Scientist: The target is the flagellar biosynthesis repressor FlbT from Alphaproteobacteria: MQIHLKRGEKIYLNGAVVRVDRRTSLEFLNDVDFLLENHVIQAEEANTPLKQLYFVVQTMLIDPANSGITLELFKHLLCRTSDALDSRELLTALEGASRKVSEGRYFDALRLLRGAFGLEKQLMEARGANEGMAS

The starting design is an 81-residue minibinder: SSPFERPLKKQMLTVLKELIQDVKDAAGNDKKQAKITEGAQDLLRLLKADKKLIAAHKKAVDGRDFERARNVMIEVLKALQ

The predicted pose of the binder on its target:
């Protein structure tokens, strides 16, 4: 897998935070658990169930020294979110993300959660639109 | 210190606020209130709440006094904000 980094851009790799001082290309010759700066969300952005899960998994990747605390929080949020959802597609994404977290594959878990943000947004907007259409 | 320690605590406090409301919304459904307040026990420990408050919350949950359990959760939230 080949990664392109702009000058000053960061990558989180195996507990390290790496910043490049010029445009650089990296080629990973095997599967690597990493996170690009532009895929990092801030705590203030974690204002939906899936983004709360994303933030916790992101923290497991970036700060692995506290993975026990963050894993417990992940299990709590996963249970709460799963109990509140009726969407089969969202539940499938959550089950996949949970499996990836249990395998220590945090990049894959983040990808599954990020891929579901659009559907979560659509369902939340559809709920708000239906409530607003009540005359 | 980690650049994510403060943001993680902020997220846990947000989740605590949501659980406090969920207990209220589940009034009349003891099974649901029990599940929510039992889940909150782990969150209070992760937040490193006062040990006396954690014990009071556990006692309330074990006794199925969900109004008291919720009041303890509110006290924890106020102490940590």

Where does it sit?

Colleague: On a mostly helical surface. The binder's first two helices cover the target's hydrophobic F55, I69, L73 and L77, and reach its polar E44, Q52, D63, H76, R80 and D83. All structures and effects here come from comparing computer predictions, not from measurements.

Scientist: What does V15->Q do in the binder's first helix, where valine rests against the target's L77?

Colleague: Computed binding stays about level, so the start remains the current lead. Glutamine keeps that contact and hydrogen-bonds to the target's Q52 and R80, but binder E18 loses its bond to Q52. The gains and losses may cancel.

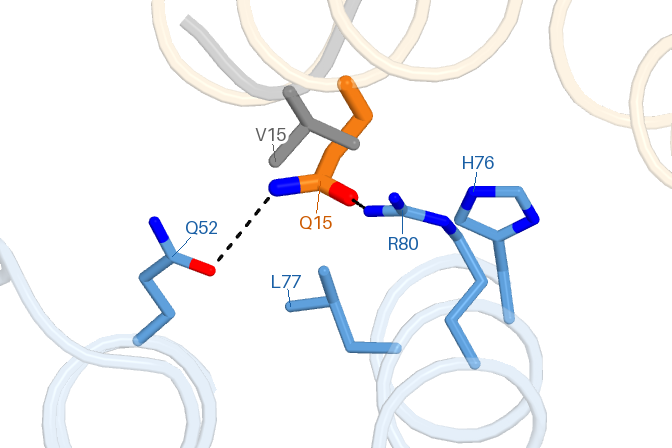
V15->Q near target Q52, H76, L77 and R80, with the old side chain gray, the new one orange and target residues blue. Dashes in these pictures mark polar contacts in a single prediction; the text counts only contacts that most of the models share.

Scientist: Binder E18 hydrogen-bonds to target Q52 and forms a salt bridge with R80. What about E18->Q?

Colleague: There is little change in computed binding, and the substitution is not kept. The neutral amide holds Q52 but gives up the salt bridge, which suggests that the charge here is dispensable.

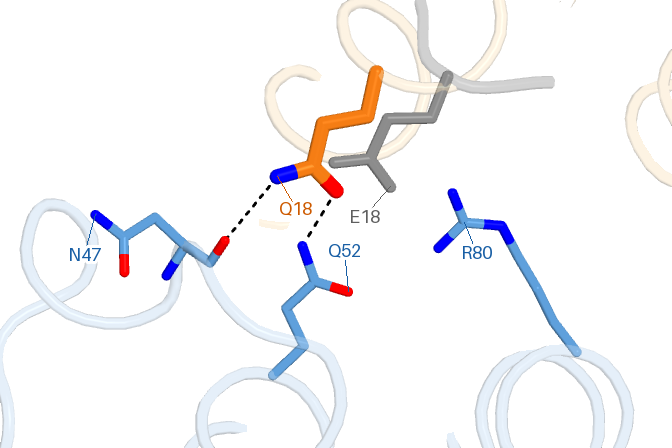
E18->Q with target N47, Q52 and R80.

Scientist: In the second helix, binder L46 lies against target I69, E72 and L73. How does L46->V fare?

Colleague: Computed binding goes down. This candidate cannot be placed reliably on the target, so its contacts are unknown. The shorter valine may fail to reach the patch, and it also favors helices less than leucine does.

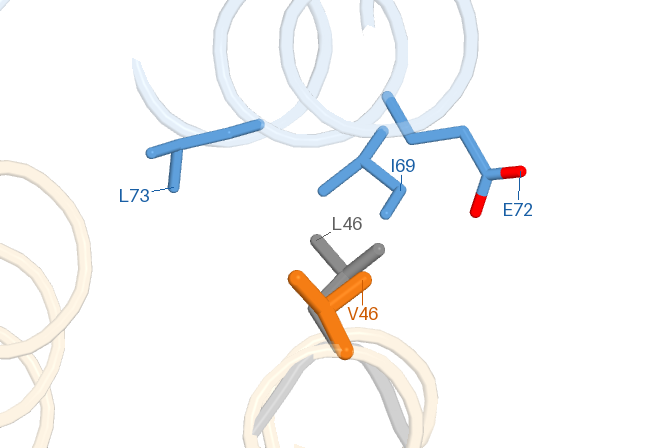
L46->V laid onto the earlier design's pose, with target I69, E72 and L73.

Scientist: And Q11->R? That first-helix glutamine touches target F55 and hydrogen-bonds to the backbone of Q52.

Colleague: It lowers computed binding and leaves the binder's position uncertain. A long, charged arginine may be hard to accommodate beside the aromatic ring.

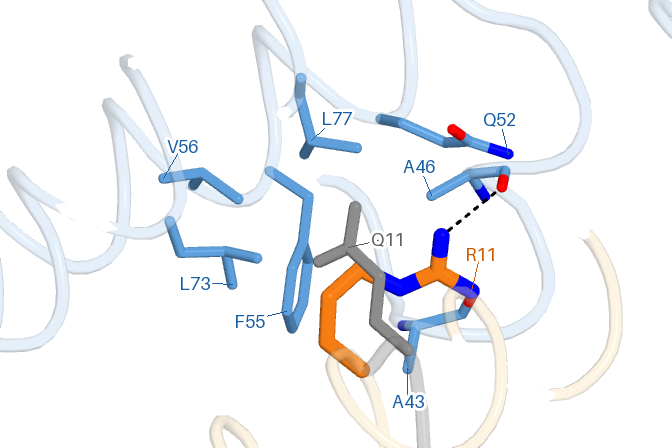
Q11->R among target A43, A46, Q52, F55 and V56.

Scientist: A turn earlier, binder P7 also meets target F55. What happens with P7->Y?

Colleague: Computed binding drops, and no dependable arrangement of the complex emerges. Perhaps tyrosine is too bulky for a spot that compact proline fits.

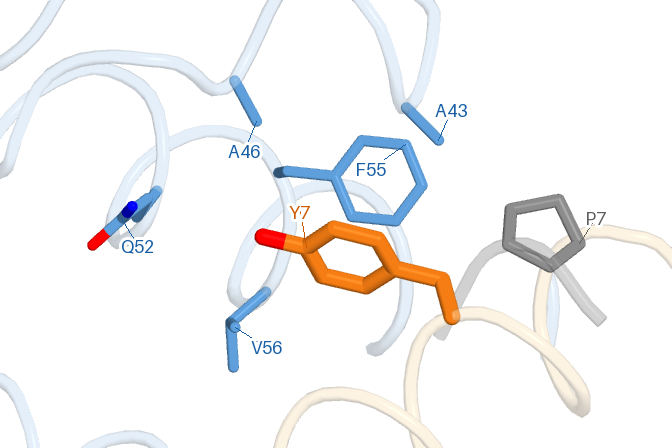
P7->Y with target A43, A46, Q52, F55 and V56.

Scientist: Binder L19, in the first helix, leans on target H76 and R80. What does L19->E do?

Colleague: Computed binding goes up sharply, making this the current lead. Glutamate still lies along R80, but adds a salt bridge to it and a hydrogen bond to H76. Elsewhere, binder L8 comes against target L73. The likely explanation is that a carboxylate complements two polar partners to which leucine offers only a greasy surface.

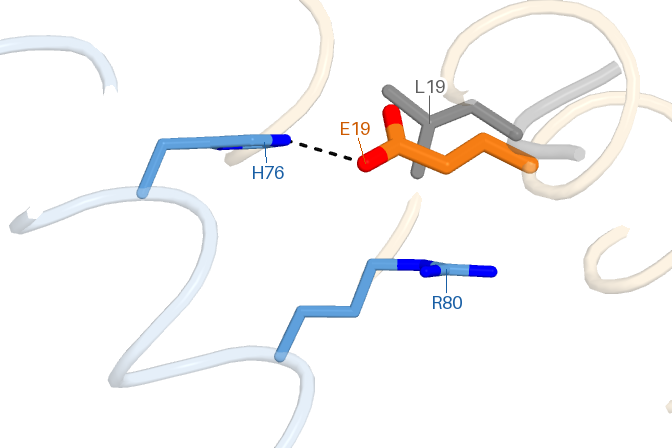
L19->E beside target H76 and R80.

Scientist: Near the start of that helix, binder F4 contacts target I62. What about F4->T?

Colleague: That raises computed binding, and T4 joins E19 in the current lead. Threonine settles against target T59 and D63 and hydrogen-bonds to D63. A small hydroxyl-bearing side chain seems to suit this polar edge better than a large ring.

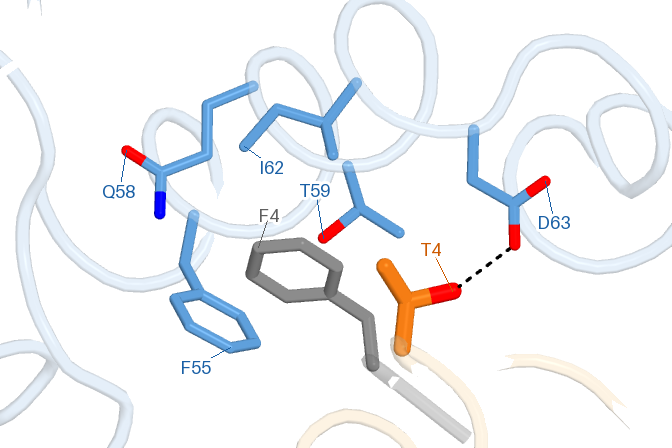
F4->T with target F55, Q58, T59, I62 and D63.

Scientist: One candidate combines S2->A, K35->G and L43->D. In the current lead, loop residue S2 hydrogen-bonds to target D63 and N66. In the second helix, K35 pairs with target D83, while L43 grazes target L73 and H76.

Colleague: Computed binding falls steeply, with no trustworthy placement. Alanine lacks the hydroxyl, glycine removes a charge and can loosen a helix, and aspartate puts a charge near hydrophobic surface. Any of these could contribute.

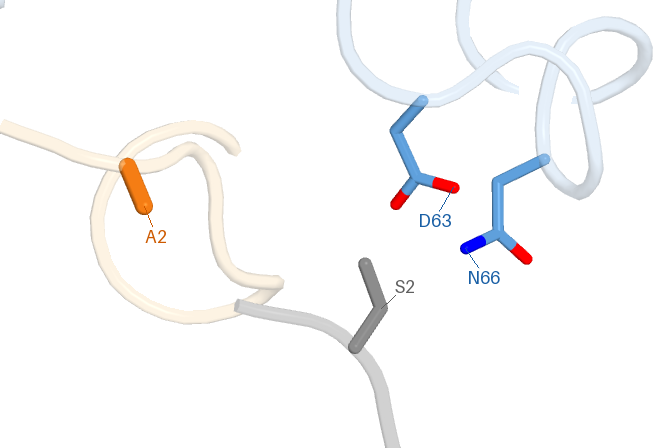
S2->A laid onto the earlier design's pose, with target D63 and N66.

Scientist: The backbone of binder G39, in the second helix, hydrogen-bonds to target H76. Does G39->S matter?

Colleague: Computed binding is essentially unchanged, so glycine stays. Serine also bonds to H76, apparently offering no advantage over what is already there.

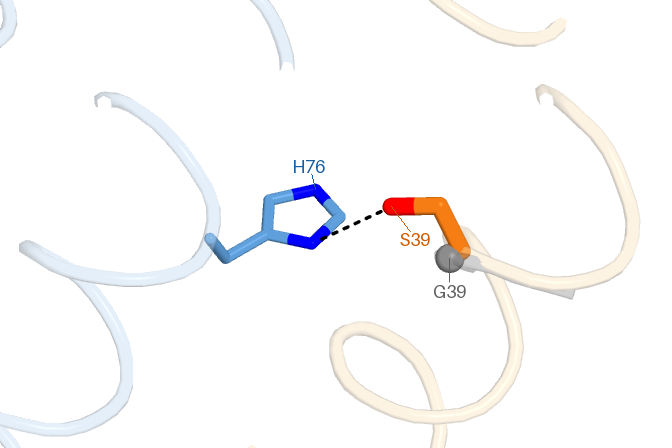
G39->S beside target H76.

Scientist: What about P7->I, E19->Q and L46->Y together? On the target, the proline touches F55, the glutamate engages H76 and R80, and the leucine meets E72 and L73.

Colleague: Computed binding goes down a long way, and how this candidate would sit is unclear. Glutamine cannot form the salt bridge, and the two larger side chains may crowd the interface, but their effects cannot be separated.

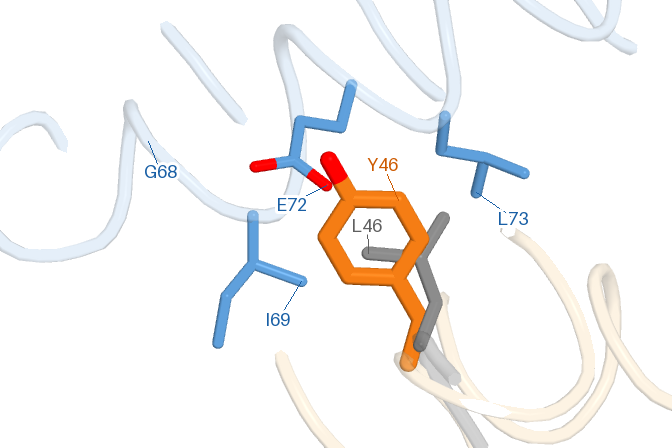
L46->Y laid onto the earlier design's pose, with target G68, I69, E72 and L73.

Scientist: And P7->Y alone, replacing the proline against target F55 now that the binder carries T4 and E19?

Colleague: Here too, computed binding declines. Tyrosine does reach F55, but binder L8 leaves target T70 and L73 for T59. The larger ring may disturb its neighbor's packing.

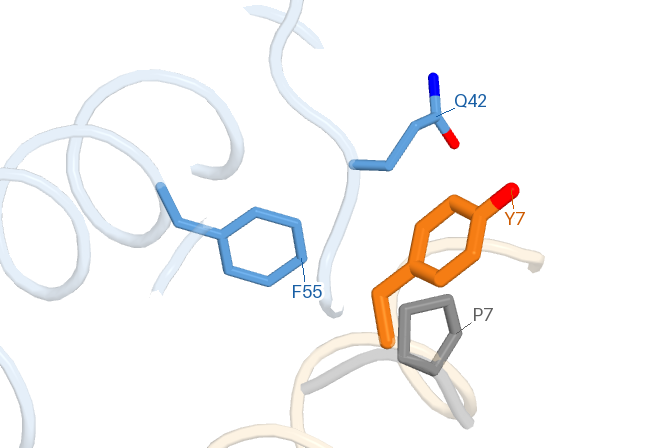
P7->Y with target Q42 and F55.

Scientist: Take P3->K, L8->N and M12->L. Binder loop residue P3 only brushes target D63. In the first helix, L8 sits against target T70 and L73, and M12 also touches L73.

Colleague: There is a large drop in computed binding. The new leucine keeps the L73 contact, the lysine finds no consistent partner, and the asparagine merely skims target T59, I69 and T70. Binder S2 and T4 lose their hydrogen bonds to target D63, and T4 leaves T59. Lost hydrophobic packing at position 8 is a plausible cause, though it is not isolated.

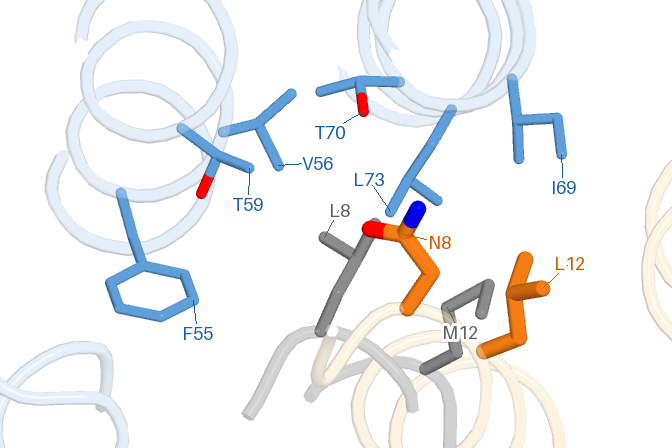
L8->N and M12->L with target F55, V56, T59, I69, T70 and L73.

Scientist: What does L43->Q do, given that this binder leucine makes light contact with target L73 and H76?

Colleague: It sends computed binding far down. Glutamine lies against H76 and hydrogen-bonds to it, so the contacts do not explain the loss. Leucine might help hold the binder's own helices together.

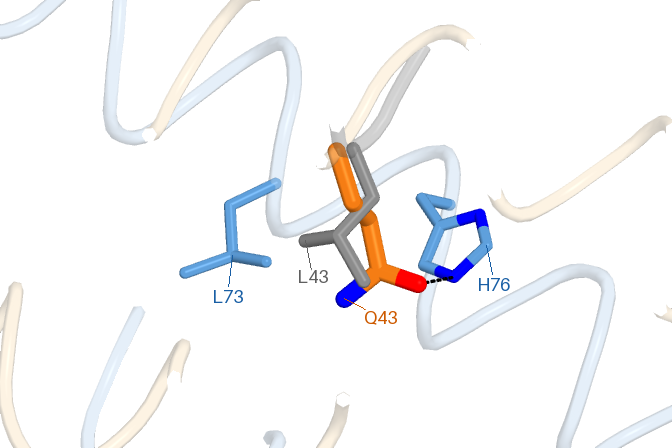
L43->Q beside target L73 and H76.

Scientist: Binder V72, in the fourth helix, has no lasting contact with the target. What about V72->I?

Colleague: Computed binding holds about steady, and valine is retained. Isoleucine finds no regular target partner either, as might be expected for a conservative substitution away from the interface.

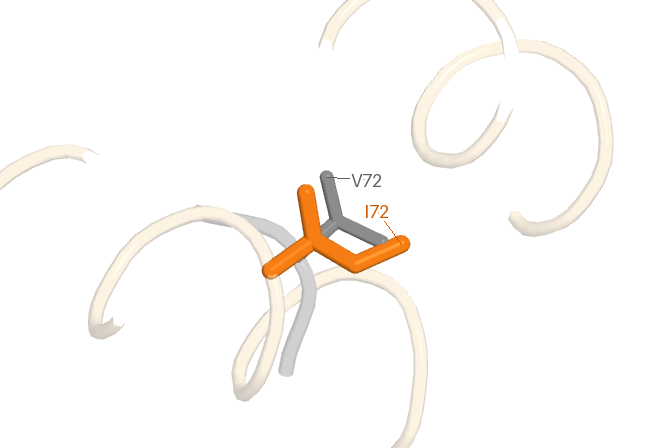
V72->I, with no target residue near enough to be drawn.

Scientist: How do Q11->V, E18->Q and L46->M fare together? Binder Q11 touches target Q52 and F55 and bonds to the Q52 backbone. Binder E18 engages target Q52 and R80, and L46 meets target E72 and L73.

Colleague: Computed binding goes up, and all three enter the current lead. Valine gives up the hydrogen bond but nestles among target A43, A46, Q52 and F55. Glutamine bonds to target Q52 and the backbone of N47, while methionine spans target I69, E72, L73 and H76. Binder L8 and V15 also gain contact with target F55 and Q52, respectively, although binder D42 comes near the like-charged target E72. Broader packing probably helps, but no single substitution can take the credit, and E18->Q alone is neutral in the starting design.

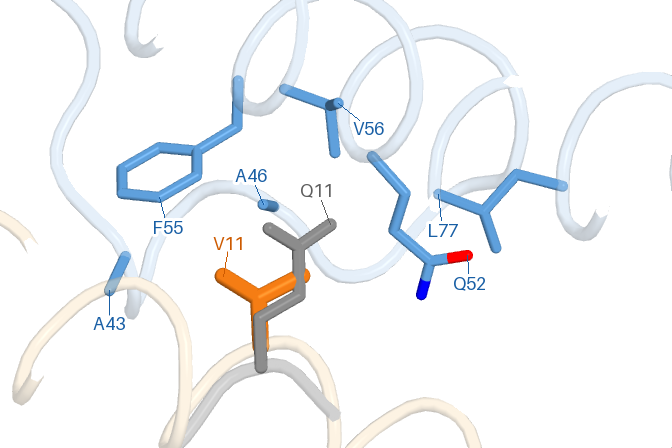
Q11->V among target A43, A46, Q52, F55, V56 and L77.

Scientist: What about E19->D, where the binder's glutamate links target H76 and R80?

Colleague: Computed binding goes down sharply. Aspartate keeps the salt bridge, but loses the hydrogen bond to H76 and the packing along R80. Binder Q18 also lets go of target N47. Charge alone seems insufficient, with glutamate's extra carbon probably supplying the reach to engage both partners.

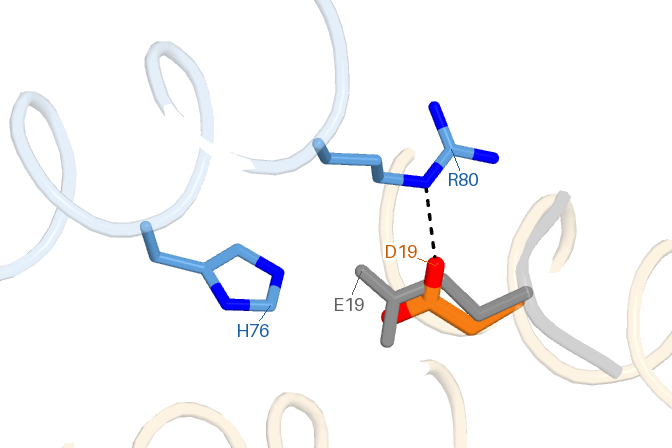
E19->D beside target H76 and R80.

Scientist: Which design comes out best overall?

Colleague: The one carrying F4->T, Q11->V, E18->Q, L19->E and L46->M. Its computed binding is far above the start's, and its interface is predicted with confidence. Its sequence is: SSPTERPLKKVMLTVLKQEIQDVKDAAGNDKKQAKITEGAQDLLRMLKADKKLIAAHKKAVDGRDFERARNVMIEVLKALQ

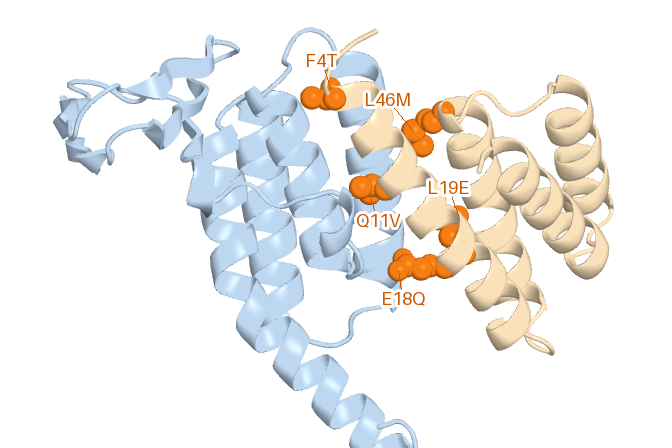
The whole final complex, with the target pale blue, the binder pale orange and side chains that differ from the start as orange spheres.

Scientist: So what does this target want from a binder?

Colleague: Most clearly, the predictions favor glutamate at binder position 19, with both the charge and the length to engage target H76 and R80. They also favor a small polar threonine at position 4, which joins binder S2 in bonding to target D63.

Between those anchors, they favor hydrophobic cover for target F55, L73 and L77: compact P7 and V11, with L8, M12 and V15, on the binder's first helix, and a long, flexible M46 on its second. Binder Q18 supplies hydrogen bonds, while K10, D22, K35 and R45 form salt bridges with target E44, R80, D83 and E72, respectively. Support for several of these rests only on modelled contacts or combined substitutions.

On the binder, the predictions argue against tyrosine at 7, arginine at 11, aspartate at 19, valine at 46 and a polar replacement for L43, however lightly that leucine touches the target.